# Nanobody mutations against a Neisseriaceae DUF1653 domain-containing protein

Target, the DUF1653 domain-containing protein: MSSNETSKPTEGFYIEASFDRIIAKEKKDREGNTYKAYYVGVIVRTEEATSLYQLKTKSPELYTKYKSGDPLRVRVMPRAFKDFLYFTIVE

Starting nanobody (numbered sequentially along the chain): EVQLVESGGGLVQAGGSLRLFCAASGFTVSSNIMAWLRQAPGKRREWVALISFSGNTAYADSVKDRFTISRDNAKNTVSLQMNSLKPEDTAIYFCARALNPGSLLWGQGTQVTVSS

Folding the sequences together gives this model.
């Protein structure tokens, strides 16, 4: 294992960002029952803009160790629904 | 004014190739997550390809190794090179900008029809 392989590509779609916070949102299913969906809020800075993204997670407990501003690189799986494109973290 | 305009669609024989183009105005493609999605008749819309801020790409399994997403930052365009086309690739193809929280901005689409 080489310490110099930081440039080696890893397959998958990655979001590189700063951790912001864990977000819980109440949602309703088709029967009207409420449930909670969890997201990792992240900040992405480019030359043009600073953007906030919310990445869905099934395992919010994995992110309780992070502090705001911490660097985060996560693999995500995109999901499309009507006019929405969601990113779910692959843990 | 923010706008996405897809082009390059058409009729092609199975095994052929097409290149789709997406011209963006009102925002910079390199500062956004850009996507191609497609919708075949009677099917739900599905994502096809993604390109991130850093240029990292991803593809749906059904098109992996046949399709290539790229962008031209100078022209502010995103392209989808589609090779080895199959009749199952027949769909309206949409260029999209992923907006937070999860919304898409997308164009009118361009029809791709692959004949056997």
């Amino acid at each position: 294992m080489s310490s110099n392989e930081t440039s080696k590509p890893t397959e998958g779609f990655y979001i590189e960002a700063s951790f912001d916070r864990i977000i819980a949102k109440e949602k309703k299913d088709r029967e009207g029952n409420t449930y909670k969906a969890y997201y990792v809020g992240v900040i992405v800075r480019t030359e043009e803009a600073t953007s906030l993204y919310q990445l869905k997670t099934k395992s919010p407990e994995l992110y309780t160790k992070y502090k705001s501003g911490d660097p985060l690189r996560v693999r995500v799986m995109p999901r499309a629904f009507k006019d929405f494109l969601y990113f779910t973290i692959v843990e | 004014e923010v706008q996405l305009v897809e082009s390059g669609g058409g009729l092609v024989q199975a095994g052929g190739s097409l290149r789709l183009f997406c011209a963006a105005s009102g925002f910079t493609v390199s500062s956004n997550i850009m996507a191609w999605l497609r919708q075949a008749p009677g099917k739900r819309r599905e994502w096809v390809a993604l390109i991130s801020f850093s240029g990292n790409t991803a593809y749906a399994d059904s098109v992996k190794d046949r399709f290539t997403i790229s962008r031209d930052n100078a022209k502010n365009t995103v392209s989808l090179q589609m090779n080895s086309l199959k009749p199952e690739d027949t769909a309206i193809y949409f260029c999209a900008r992923a907006l937070n929280p999860g919304s898409l901005l997308w164009g009118q689409g361009t029809q791709v029809t692959v004949s056997s």

All structures and effects on binding described here came from computation, not experiment.

Mutant 1. F53W and A98V together increased predicted affinity. In CDR2, F53 had packed against target V44 and Y53; the larger tryptophan also reached I15 and hydrogen-bonded to the E16 backbone. In CDR3, V98 kept alanine's contact with target F87 and added a backbone hydrogen bond to target Y53. Fuller coverage of this hydrophobic surface may have helped, though neither mutation was tested alone. This became the working design.

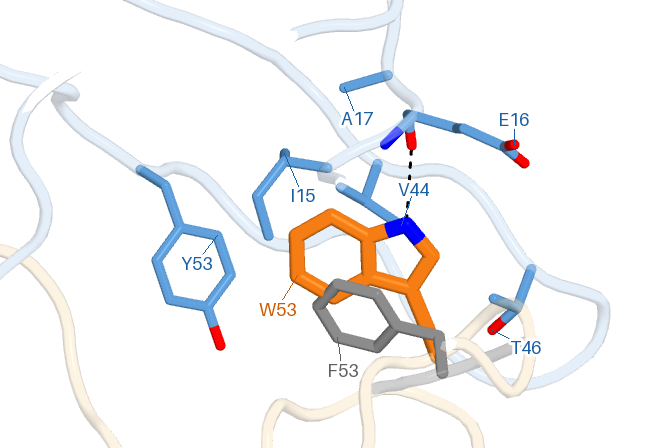
F53W near target I15, E16, V44 and Y53, with the old side chain gray, the new one orange and target residues blue. Here and below, any dashes link polar atoms that lie close in one sampled model; a bond that most other predictions lack is treated as absent in the text.

Mutant 2. L50P with N56S, both in CDR2, left predicted affinity about the same. Proline retained contact with target F13 and F87 but no longer reached P78. Serine preserved asparagine's hydrogen bond to the target Y14 backbone and packed against F13 and Y14, perhaps offsetting the loss. Neither was kept.

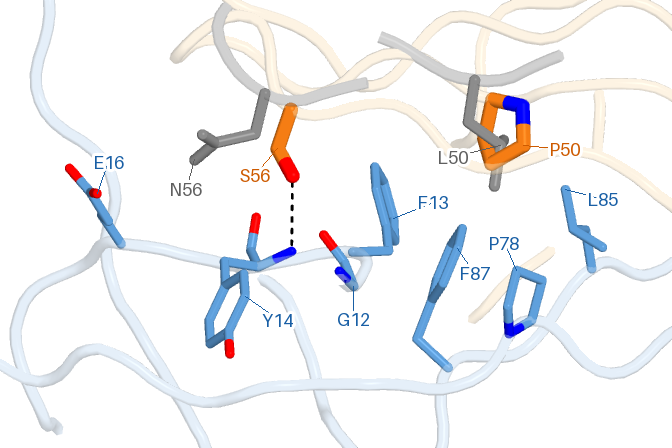
L50P and N56S with target F13, Y14, P78 and F87.

Mutant 3. T28N in CDR1 made no appreciable difference to predicted affinity. Both small polar side chains rested against target E48, and the working design kept threonine.

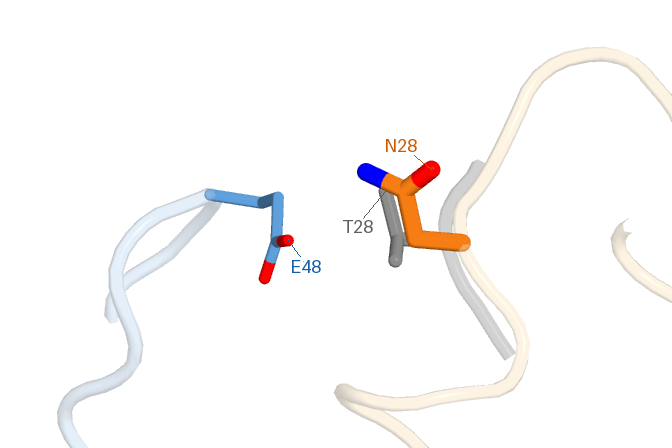
T28N beside target E48.

Mutant 4. With N100Y and L104A in CDR3, the nanobody was predicted to bind more weakly. Tyrosine still packed on target L52 and Y53, and hydrogen-bonded to Q54 itself where asparagine had bonded to its backbone. L104 had lain against target D83, F84 and L85, with a backbone hydrogen bond to D83, whereas alanine only grazed D83. Losing that packing was a plausible cause, and the pair was dropped.

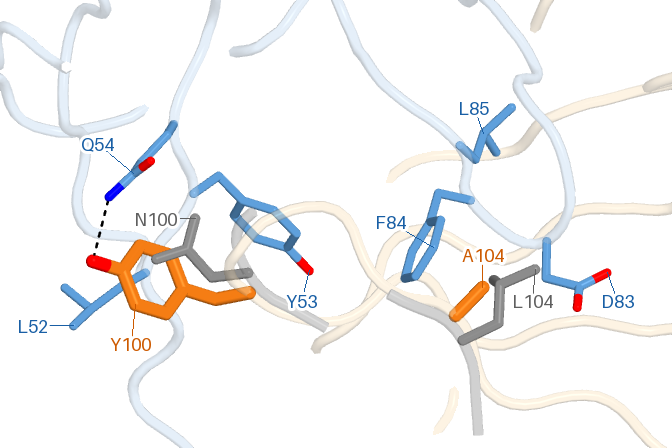
N100Y and L104A with target L52, Y53, Q54 and D83 to L85.

Mutant 5. Predicted affinity decreased sharply with I33N in CDR1 and L99P in CDR3. I33 had sat against the target aromatics F13, Y53 and F87, while L99 had hardly met the target. The mutant could not be placed reliably, so its contacts were unknown. A polar residue may have suited the aromatic patch poorly, or proline may have distorted CDR3. Both were discarded.

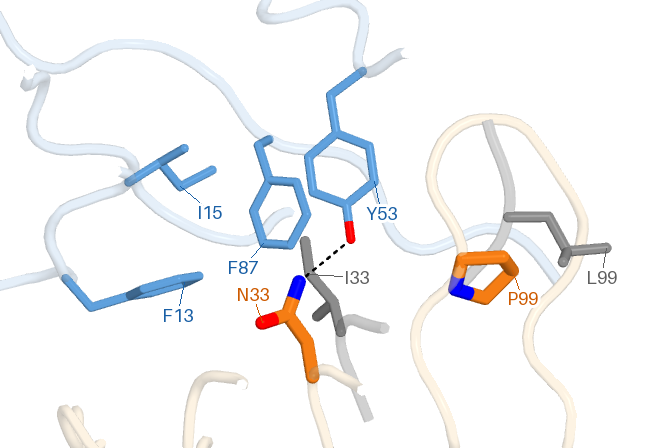
I33N and L99P with target F13, I15, Y53 and F87.

Mutant 6. Predicted affinity was essentially unchanged by T57D in CDR2. Either residue only brushed target G12 and F13, so the new charge apparently had little to interact with. It was not carried forward.

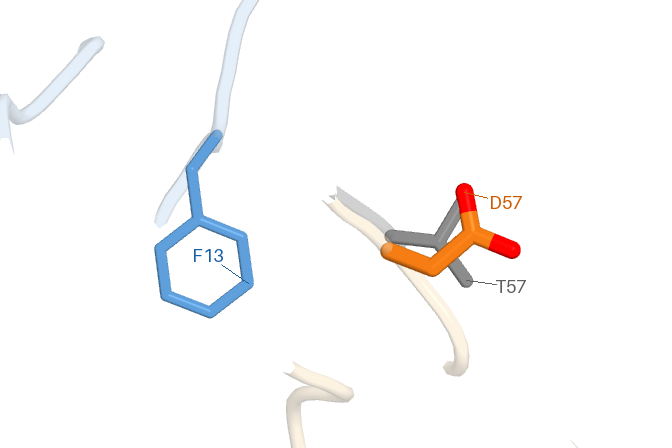
T57D near target F13.

Mutant 7. I33L combined with N100L decreased predicted affinity. L33 touched the same target aromatics as isoleucine, but the backbone hydrogen bond to target Y53 was gone. L100 packed on target L52 and Y53 yet, lacking an amide side chain, could not replace asparagine's bond to the Q54 backbone. Similar packing seemed insufficient without those bonds, and the working design stood.

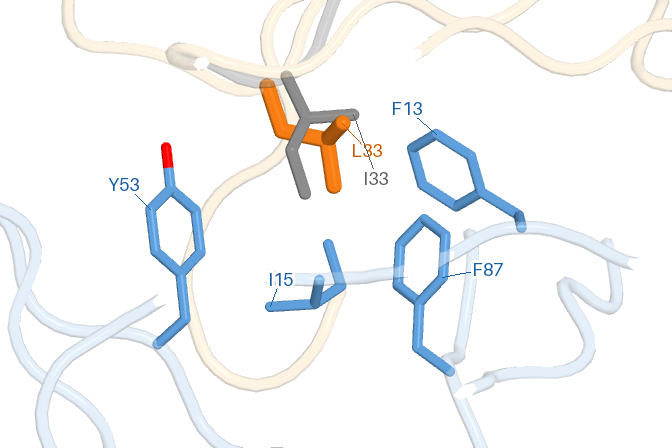
I33L with target F13, I15, Y53 and F87.

Mutant 8. S52M alone, in CDR2, was predicted to bind much more weakly. Methionine kept serine's contact with target F13 and extended to I15. However, binder I33 lost contact with F13, and binder V98 lost its contacts with target Y53 and F87. The longer side chain probably crowded a close-fitting spot and displaced other residues, so serine stayed.

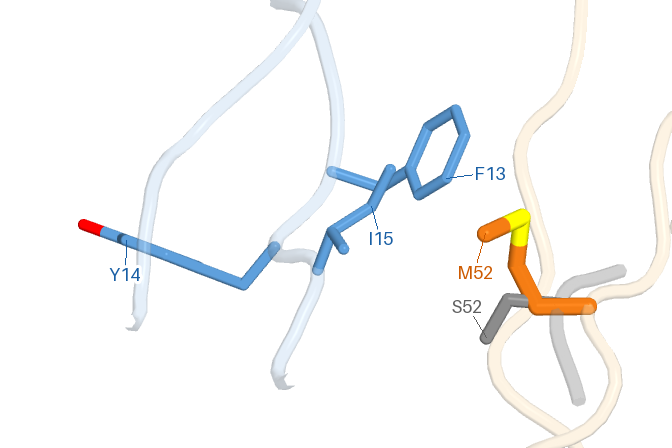
S52M with target F13, Y14 and I15.

Mutant 9. Predicted affinity decreased when S54Y in CDR2 was paired with G102L in CDR3. Serine had hydrogen-bonded to target E16; tyrosine packed on it and bonded to the Y14 and E16 backbone. L102 reached target Y86 but gave up glycine's backbone hydrogen bond with L85. The bonds from binder V98 and N100 to the target also disappeared, suggesting that CDR3 had shifted. Neither mutation was retained.

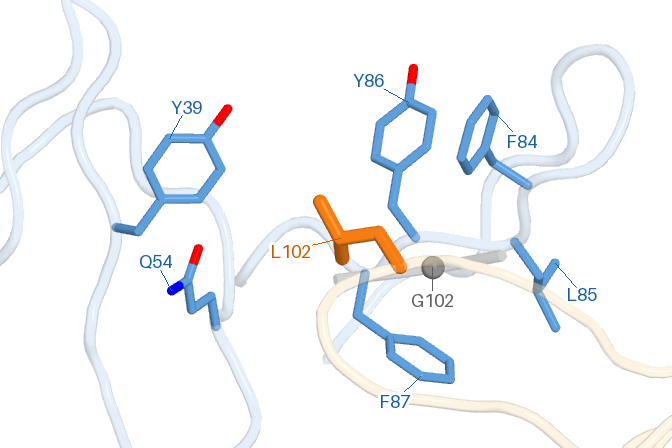
G102L with target Q54 and F84 to F87.

Mutant 10. G102E and L104Y brought a large decrease in predicted affinity. Glutamate formed a salt bridge with target K27 and a hydrogen bond to Y39, but lost the backbone bond with L85. Tyrosine packed where leucine had and bonded to the target L85 backbone, while the backbone bond with D83 was lost. The new side-chain interactions apparently could not replace the main-chain pairing, and the mutant was set aside.

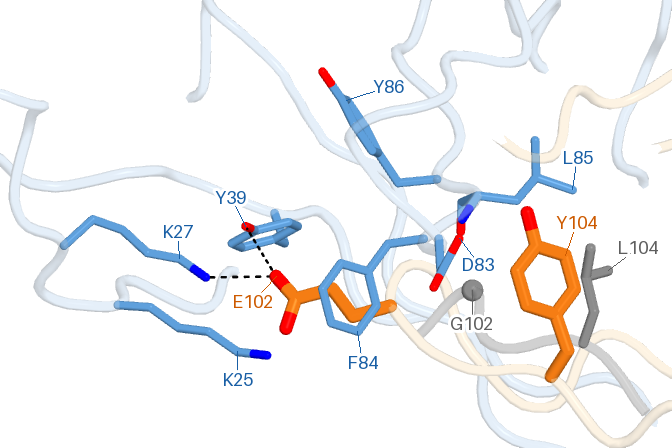
G102E and L104Y with target K27, Y39 and D83 to L85.

Mutant 11. W53N with N56Y was predicted to bind about as tightly as the working design. N53 kept contact with target V44 and the E16 backbone but no longer covered I15 or Y53. Y56 traded the bond to the target Y14 backbone for packing on F13, Y14 and E16 and hydrogen bonds to E16 and R73. Those gains may have balanced the smaller residue at 53 and binder L104's lost contact with target D83. The pair was not adopted.

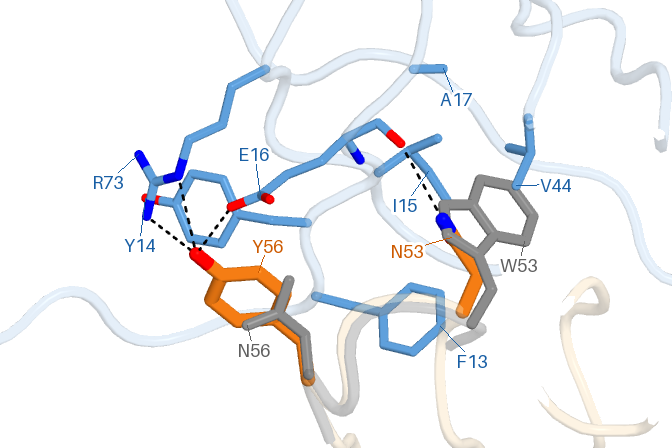
W53N and N56Y with target F13 to E16, V44 and R73.

Mutant 12. G102L, this time with S103H, decreased predicted affinity. Leucine preserved the backbone bond with target L85 and packed on Y86 and F87, while histidine added target D83 to serine's contact with F84. As in mutant 9, binder V98 and N100 lost their hydrogen bonds to the target. Bulk at 102 may therefore have disturbed the loop even with the L85 bond intact. Both were left out.

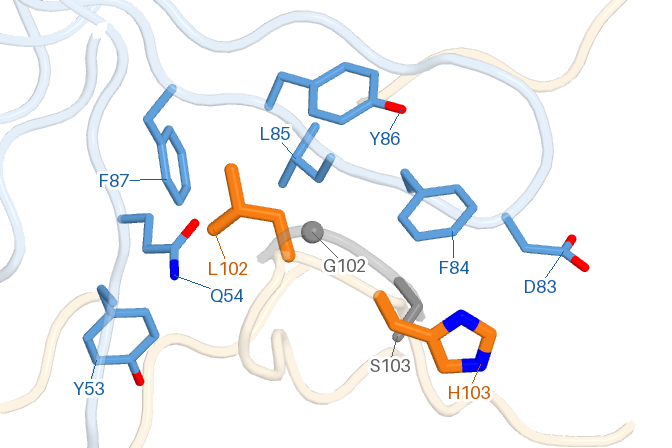
G102L and S103H with target D83 to F87.

Mutant 13. The nanobody carrying N32Y in CDR1 and P101L in CDR3 was predicted to bind more tightly. Both original residues had made only glancing contact. Y32 packed on target A49, and binder T28 and S31 gained hydrogen bonds to target E48 and T46. L101 packed on target L52 and Q54 and formed a backbone hydrogen bond with L52, possibly because leucine has the backbone NH that proline lacks. These gains seemed to outweigh V98's lost contacts with target Y53 and F87, and both mutations entered the working design.

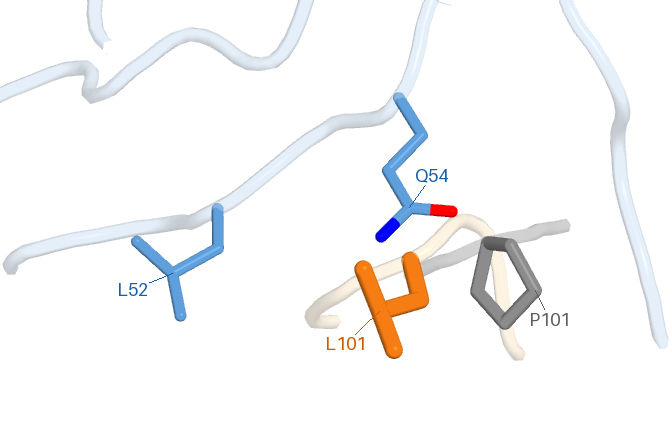
P101L with target L52 and Q54.

Mutant 14. Predicted affinity decreased greatly with L50F and G102S. Phenylalanine kept leucine's contacts with target F13, P78 and L85 and added F87, but binder framework residue W47 lost its bond to the P78 backbone. Serine touched target F84 and lost glycine's backbone bond with L85. Either crowding at 50 or a changed CDR3 conformation could have been responsible, and neither mutation was kept.

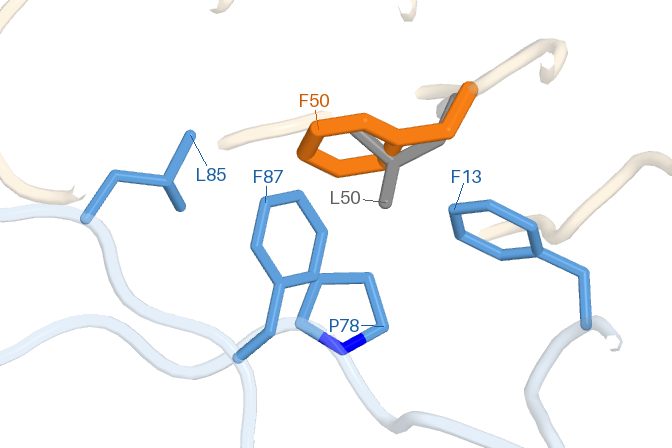
L50F with target F13, P78, L85 and F87.

Mutant 15. S103R by itself increased predicted affinity. Arginine packed on target F84 just as serine had, so the contacts did not explain the gain. A long, cationic side chain might suit that aromatic ring and the nearby acidic D83, although no salt bridge appeared. R103 joined the working design.

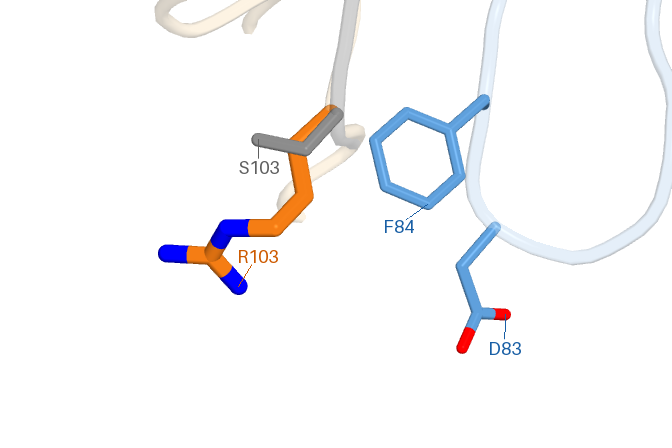
S103R beside target D83 and F84.

Mutant 16. G102R with L104T was predicted to bind far more weakly. The backbone bonds with target L85 and D83 were both lost. Arginine only skimmed target F84, and the shorter, polar threonine scarcely met the residues that leucine had covered. CDR3 appeared to have loosened from this edge of the target, and the pair was rejected.

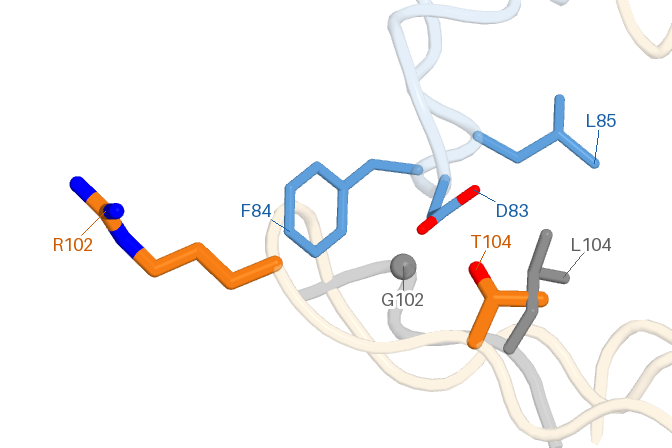
G102R and L104T with target D83, F84 and L85.

The best design overall was mutant 15, carrying N32Y, F53W, A98V, P101L and S103R. It had a confidently modelled interface and was predicted to bind much more tightly than the starting nanobody.

Final sequence: EVQLVESGGGLVQAGGSLRLFCAASGFTVSSYIMAWLRQAPGKRREWVALISWSGNTAYADSVKDRFTISRDNAKNTVSLQMNSLKPEDTAIYFCARVLNLGRLLWGQGTQVTVSS

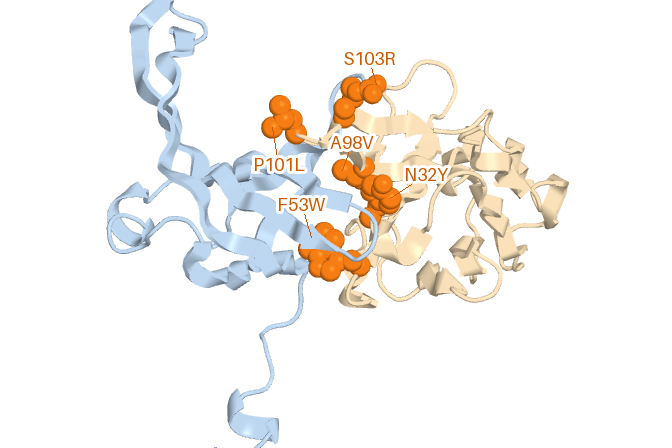
The final complex, with the target pale blue, the nanobody pale orange and side chains that differ from the start as orange spheres.

The predictions favored hydrophobic coverage of the target's strands. Binder I33 lay on target F13, Y53 and F87, binder W47 and L50 on P78 and L85, and binder W53 on I15, V44 and Y53. Tryptophan at 53 was dispensable when tyrosine occupied 56. Binder position 52 appeared to need a small side chain such as serine. Around this patch, polar binder residues T28, S31, S54 and N56 supplied hydrogen bonds to target E48, T46, E16 and Y14, and Y32 covered target A49.

In CDR3, the predictions favored asparagine at 100, leucine at 101, glycine at 102, arginine at 103 and leucine at 104. This arrangement paired the binder's backbone with target L52, L85 and D83 and laid side chains over F84 and L85. Every mutant that replaced I33, N100, G102 or L104 had lower predicted affinity, although each carried a second mutation. The models thus argued against replacing those residues, against bulk at 52, and against trading CDR3 backbone bonds for extra side-chain contacts.